The target is an ArsR family transcriptional regulator from Aurantimonas.

Target sequence: MSDNPDLRNLGLTPTRIFLMHRLNEGPEEDCVGLEMNEMTGRELHTADYLTGAKLAEVVPGWRMTFWYRLTPRGREMMQVLSALGL

Starting nanobody (VHH), numbered sequentially along the chain: QVQLQESGGGLVQPGGSLRLSCAASGFTSNTLLSNWVRQAPGEGREWVSSISRISGVPYYADSVKGRFTIARDNVKNTLYLLMDSLKSDDTAVYYCARVQLSSSGRRQLEMSWGQGTQVTVSS

In silico complex, binder last:
């Protein structure tokens, strides 16, 4: 992590990487992400950081719910993280 | 708890523009997402646009992309919706809403709503 300029510039800490893994569960076509109401306050702040890094996004759902999910850039980063064993 | 007050609605001709404002007062530091939602007569609520409070990333419904711009002024605690190229289908009551962390600790999130402002697009 520390020697990869893209990871260092994005500030991808272990906590942030862990949340990206949670957001990446399931096939891309079925990946709805995590609903904000089912996330802790710390997870919500971490997810908001990821939106600023363009790795995650907010999507509206049924009955005016809001969800965090990975962007296409976030899914590409997951492949980089996997190759690094992260 | 935050209190929200919309303004800026009115009657415009198709192709016209409006700027909606939503002034926020009270405790605002726990906001995650600020939103515009609209409701046409006899219809359900339709999400229009959102902006992340900290990162400032904006989001738009497909029906308004390229025509509407969400913006915020953190100094004035004001949310804006700049509406261009208005169509008759944009006629609705427009509400601002905030998603925020609960201060009570029992619920993680709460959502606060304004009273709405009418936008009417008619020739």
């Amino acid at each position: 992590m520390s020697d990869n300029p893209d990871l260092r510039n994005l500030g991808l800490t272990p906590t942030r990487i862990f949340l990206m893994h949670r957001l990446n569960e399931g096939p891309e076509e079925d990946c709805v992400g995590l609903e904000m109401n089912e996330m802790t306050g710390r997870e919500l702040h971490t997810a908001d950081y990821l939106t600023g890094a363009k790795l995650a996004e907010v999507v509206p759902g049924w009955r005016m719910t809001f969800w965090y999910r990975l962007t296409p850039r976030g899914r590409e980063m997951m492949q980089v993280l996997s190759a690094l064993g992260l | 708890q935050v209190q929200l007050q919309e303004s800026g609605g009115g009657l415009v001709q198709p192709g016209g523009s409006l700027r909606l404002s939503c002034a926020a007062s009270g405790f605002t530091s726990n906001t995650l997402l600020s939103n515009w939602v609209r409701q046409a007569p006899g219809e359900g609520r339709e999400w229009v646009s959102s902006i992340s409070r900290i990162s400032g990333v904006p989001y738009y419904a497909d029906s308004v992309k390229g025509r509407f711009t969400i913006a915020r002024d953190n100094v004035k605690n004001t949310l804006y919706l700049l509406m261009d190229s208005l169509k008759s289908d944009d006629t609705a009551v427009y509400y601002c809403a905030r998603v925020q962390l609960s201060s009570s600790g029992r619920r993680q999130l709460e959502m606060s709503w304004g009273q709405g402002t009418q936008v009417t697009v008619s020739s």

All structures and binding outcomes here are computed predictions, and none has been checked by experiment.

## Variant 1: R53A and Q108N

The first variant pairs R53A in CDR2 with Q108N in CDR3. The starting nanobody cannot be placed reliably on the target, so neither old residue has contacts to describe. Predicted affinity increases, and this becomes the running best.

Asn108 hydrogen-bonds to the backbone of target Asn37 and Met39, while Ala53 makes no consistent contact. The shorter amide may suit that backbone, or removing a bulky arginine may help; the two effects cannot be separated.

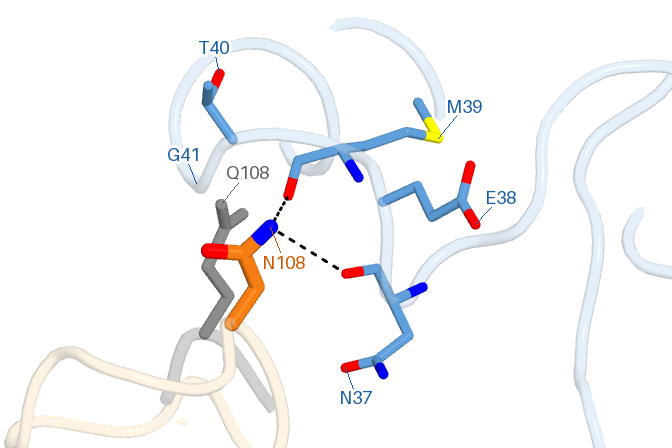
Q108N beside target Asn37 through Gly41, with the old side chain gray, the new one orange and target residues blue. Throughout, dashed lines are the polar contacts of just the one model drawn; the discussion ignores those that don't recur across predictions.

## Variant 2: I54E

Ile54 in CDR2 rests against His45 and Asp48 on a target helix. I54E is predicted to be severely damaging, leaving no dependable binding mode. A likely reason is that it trades hydrophobic packing for a negative charge next to an aspartate.

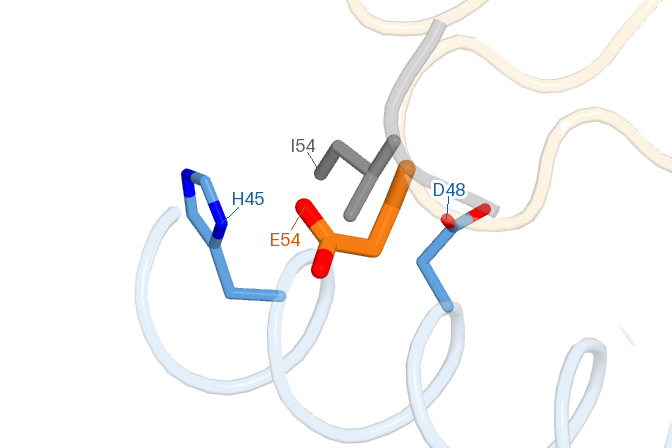
I54E laid onto the earlier pose, with target His45 and Asp48.

## Variant 3: S55K and L109A

Ser55 in CDR2 hydrogen-bonds to target Thr51 and, through its backbone, to Asp48. Leu109 in CDR3 lies against target Met36 and Asn37, with a backbone hydrogen bond to the latter. With S55K and L109A, the nanobody is less likely to bind, by the model.

No reliable pose remains. Lysine may crowd the helix and alanine may give up useful packing, but either could be responsible.

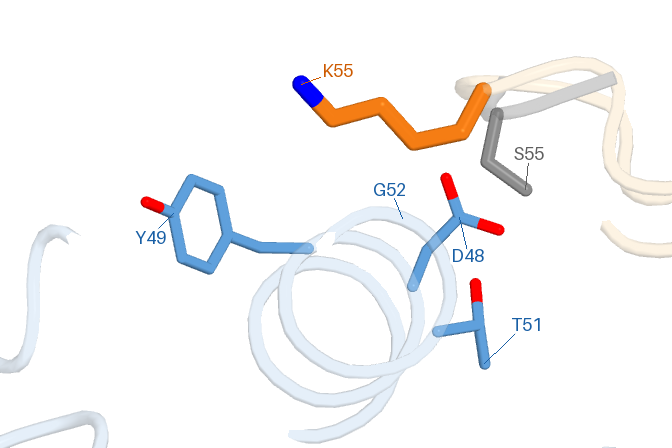
S55K with target Asp48, Tyr49, Thr51 and Gly52.

## Variant 4: L32T and Y59E

L32T changes a CDR1 leucine that touches target Leu44. Y59E changes a CDR2 tyrosine that lies along target Glu57 and Val58 and hydrogen-bonds to the Val58 backbone. Predicted affinity decreases sharply, and the model no longer settles on a complex. Repulsion from target Glu57 is plausible, though lost hydrophobic contact at binder position 32 could also contribute.

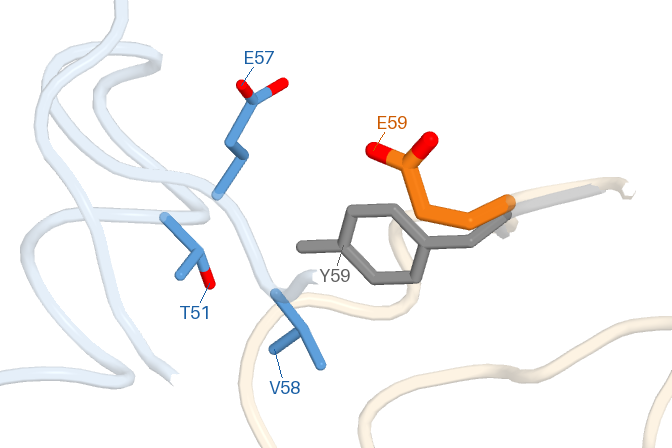
Y59E superimposed on the earlier pose, with target Thr51, Glu57 and Val58.

## Variant 5: L109V

L109V shortens the CDR3 leucine that contacts target Met36 and Asn37. The substitution is predicted to be strongly advantageous and joins R53A and Q108N in the running best.

Val109 keeps the same packing partners and backbone hydrogen bond. Its neighbor Asn108 gains both packing and a backbone hydrogen bond with target Asn37. The compact, beta-branched valine probably lets this stretch of CDR3 sit closer while still covering the methionine.

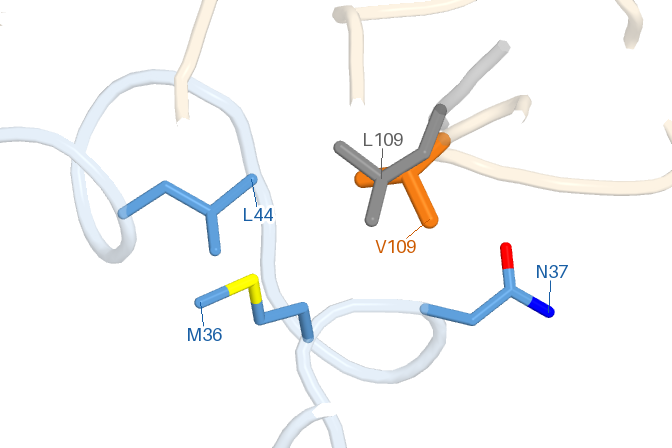
L109V with target Met36, Asn37 and Leu44.

## Variant 6: R107G

Arg107 in CDR3 leans on target Asn37, and R107G removes its side chain. Predicted affinity is essentially unchanged, so the running best keeps arginine. Gly107 only grazes Asn37, which suggests that the arginine's packing adds little.

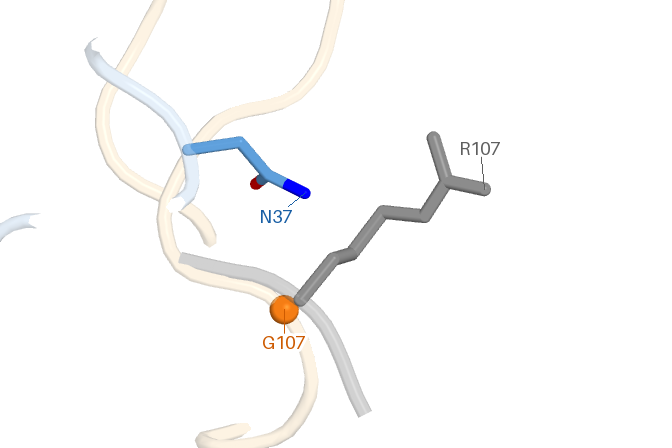
R107G next to target Asn37.

## Variant 7: V57L

V57L enlarges a CDR2 residue that just brushes target Thr51 and Gly52. By the model, this variant is far less likely to bind.

Leu57 does pack against Thr51, but two hydrogen bonds disappear: binder Ser55 to target Thr51, and binder Tyr59 to the target Val58 backbone. The extra bulk may push CDR2 out of position, so that one firmer contact comes at the expense of the loop's overall fit.

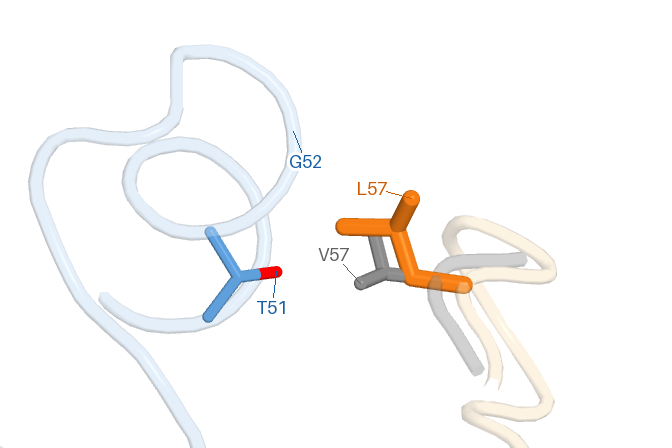
V57L with target Thr51 and Gly52.

## Variant 8: Y59L and N108M

Y59L replaces the tyrosine on target Glu57 and Val58, and N108M replaces the asparagine bonded to target Asn37 and Met39. Together they are predicted to be damaging.

The nanobody shifts: Leu59 now meets target Val59 and Pro60, and Met108 hardly reaches target Leu44. Binder Leu32 leaves Leu44 for target Val58, binder Leu33 picks up target Val59 and Pro60, and binder Asn35 and Trp47 lose target Phe66. Both substitutions remove side chains that hydrogen-bond to the target backbone, which may have kept the interface aligned.

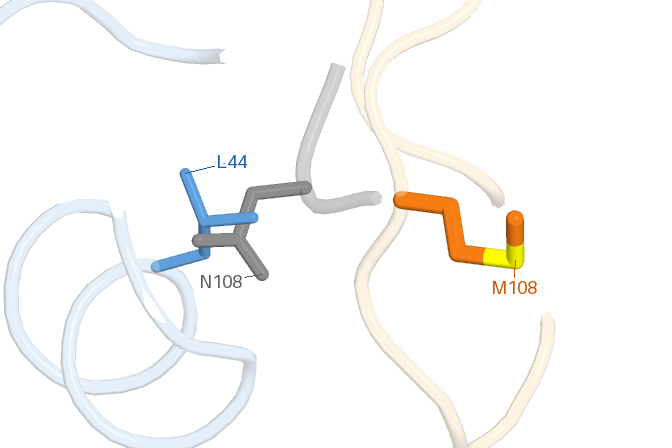
N108M near target Leu44, with the old binder laid onto the new pose.

## Variant 9: Y59A

Y59A alone removes the ring and hydroxyl that engage the target strand at Glu57 and Val58. Predicted affinity decreases.

Ala59 makes only glancing contact with Val58. Binder Leu32 and Val57 gain packing on target Met36 and Thr51, respectively, while binder Ser55 loses its bond to Thr51 and Asn108 its packing on target Met39. Position 59 seems to need enough length to reach the strand.

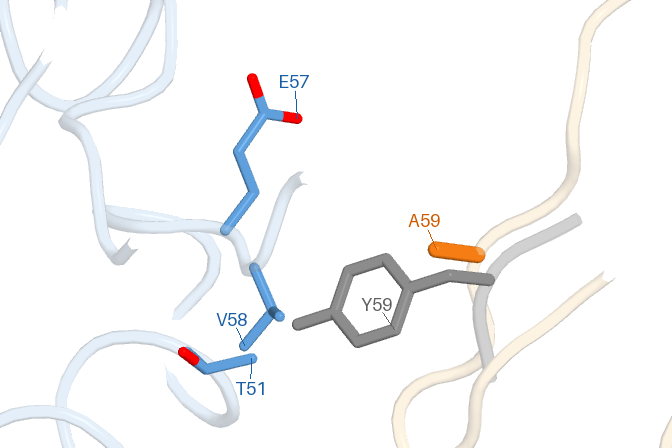
Y59A with target Thr51, Glu57 and Val58.

## Variant 10: L33V

Leu33 in CDR1 sits against target Val58 and Phe66. Shortening it with L33V makes binding much less likely by the model, which finds no convincing pose. Valine is still hydrophobic, but probably lacks the reach to fill this space.

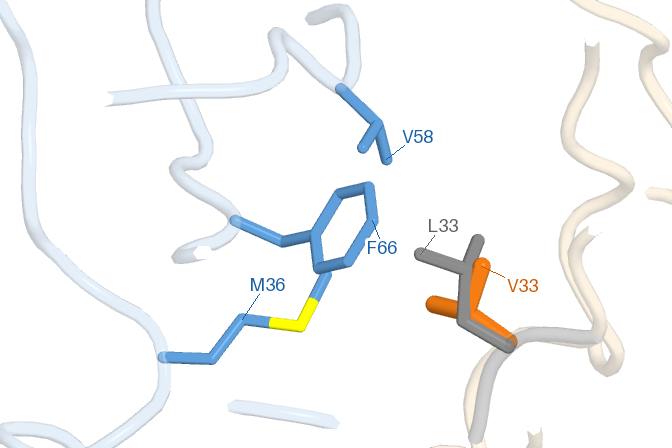
L33V overlaid on the earlier pose, with target Met36, Val58 and Phe66.

## Variant 11: L33F and N35S

L33F puts an aromatic ring at the same site, while N35S shortens another CDR1 residue touching target Phe66. The pair is predicted to be highly damaging, and the nanobody's placement becomes uncertain. Phenylalanine may be too large for the space leucine occupies, although N35S could account for some or all of the loss.

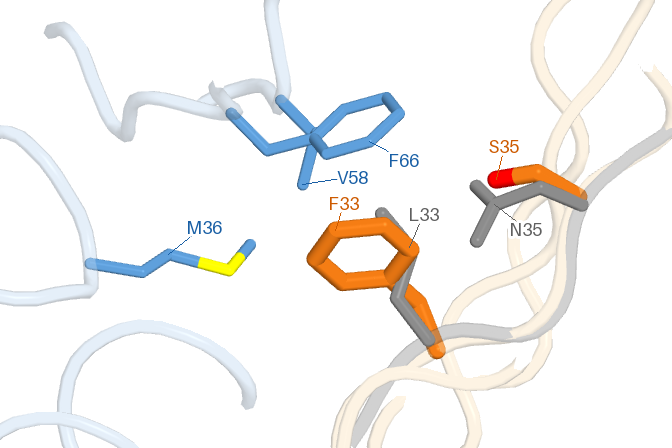
L33F and N35S laid onto the earlier pose, with target Met36, Val58 and Phe66.

## Variant 12: M111I

Met111 in CDR3 nestles against target Met64 and Phe66. With M111I, predicted affinity decreases steeply. Ile111 scarcely contacts either residue, suggesting that methionine's long, flexible chain reaches a surface that a branched one of similar volume cannot.

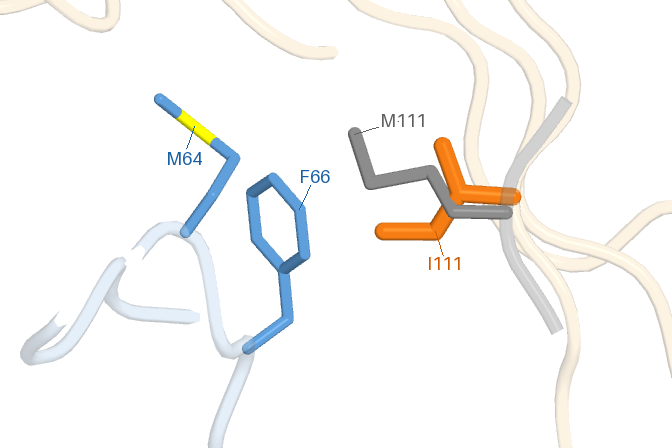
M111I with target Met64 and Phe66.

## Variant 13: S52T

S52T adds a methyl group to a CDR2 serine that hydrogen-bonds to target Asp48. The variant is more likely to bind, by the model, and becomes the running best.

Thr52 gives up that bond and packs against target Thr51. The backbones of binder Ala53 and Ile54 now bond to Asp48, and binder Leu33 gains contact with target Met36. Binder Ser55 loses its bond to Thr51, and Asn108 its packing on target Met39, so neither contact appears essential. Threonine may help by settling the loop around the aspartate.

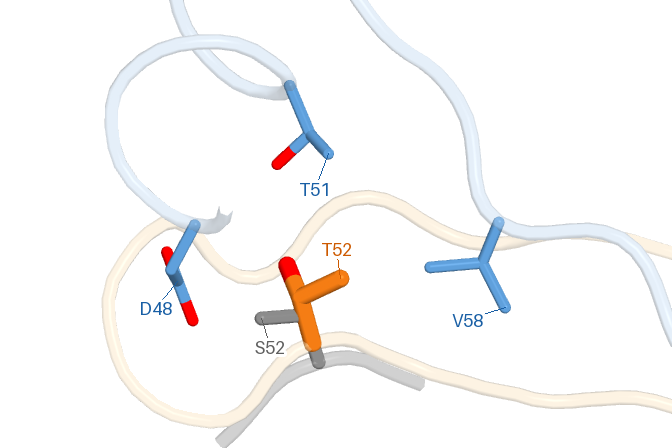
S52T with target Asp48, Thr51 and Val58.

## Variant 14: Y59R

In the running best, Tyr59 rests on target Glu57 and Val58. Y59R is predicted to be tolerated without a clear gain, and tyrosine stays.

Arg59 packs against Glu57, forms a salt bridge with it and hydrogen-bonds to the Val58 backbone. However, it also approaches the like charge of target Arg69, and binder Thr52 and Ile54 lose their packing on target Thr51 and His45, respectively. These gains and costs may roughly cancel.

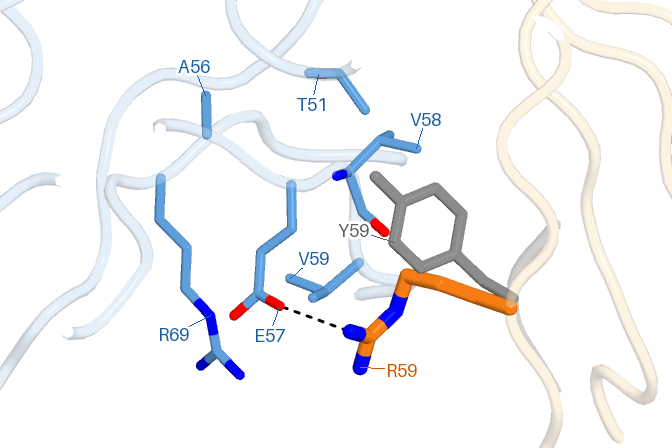
Y59R with target Thr51, Ala56, Glu57, Val58, Val59 and Arg69.

## Variant 15: V57S

Binder Val57 now packs against target Thr51, and V57S makes it smaller and polar. Predicted affinity holds about level, so the substitution is not carried forward.

Ser57 both touches and hydrogen-bonds to Thr51, while binder Thr52 loses its contact there. Taken with V57L, this suggests that size matters more than polarity at this position.

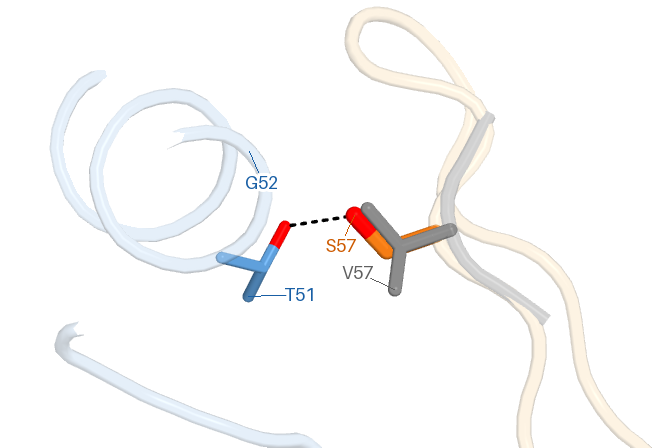
V57S with target Thr51 and Gly52.

## Variant 16: L33I and A53K

L33I reshapes the CDR1 leucine that contacts target Met36, Val58 and Phe66. A53K lengthens a CDR2 residue whose backbone bonds to target Asp48. The model rates this combination less likely to bind.

Lys53 keeps the backbone bond, but Ile33 loses Phe66, and binder Thr52 comes away from target Thr51. The missing Phe66 contact fits a preference for leucine's shape, though a cost from lysine cannot be excluded.

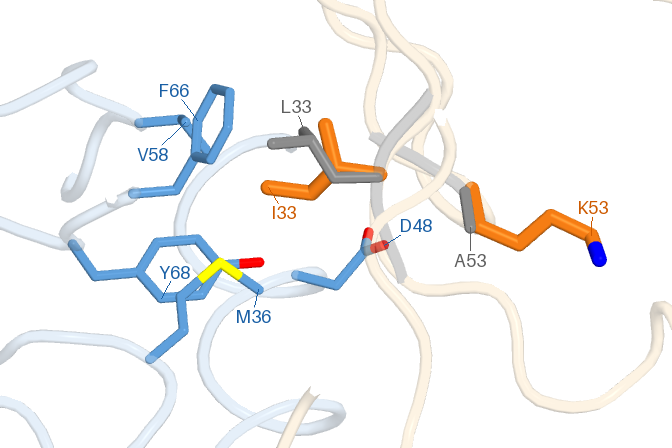
L33I and A53K with target Met36, Asp48, Val58, Phe66 and Tyr68.

## What the predictions favor

The best design overall is variant 13, carrying S52T, R53A, Q108N and L109V. Its interface is confidently modelled, and it is predicted to be far more likely to bind than the start.

Final sequence: QVQLQESGGGLVQPGGSLRLSCAASGFTSNTLLSNWVRQAPGEGREWVSSITAISGVPYYADSVKGRFTIARDNVKNTLYLLMDSLKSDDTAVYYCARVQLSSSGRRNVEMSWGQGTQVTVSS

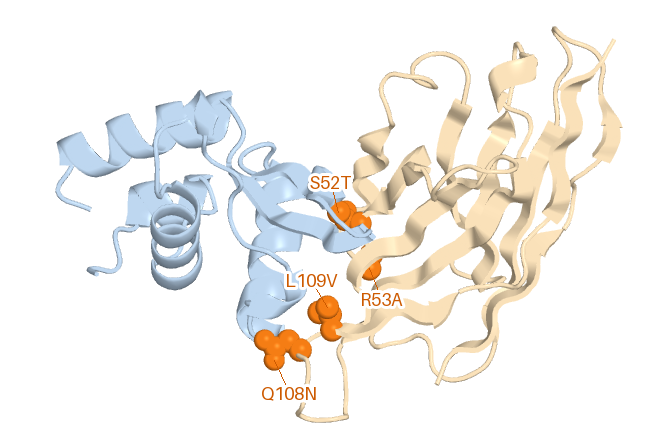
The final complex, with the target pale blue, the binder pale orange and side chains that differ from the start as orange spheres.

The predictions favor closely fitted hydrophobic side chains over target Met36, Val58, Met64 and Phe66. On the binder, that means leucine at 33, methionine at 111 and compact valine at 109, with further contacts from Asn35, Val99 and framework residues Val37, Trp47 and Trp113.

The favored polar contacts rely heavily on backbone atoms. Binder Asn108 bonds to the main chain of target Asn37 and Met39, while the backbone of binder residues 53 to 55 engages target Asp48, with threonine preferred at 52 and hydrophobic isoleucine at 54. Binder position 59 does best with a long, hydrogen-bonding side chain such as tyrosine or arginine. Position 57 accepts valine or serine, and 107 can do without its side chain.

The predictions argue against acidic residues facing target Asp48 and possibly Glu57, extra bulk at binder position 57, and truncation at 59. They also discourage beta-branched replacements for binder Leu33 or Met111, however conservative those substitutions look.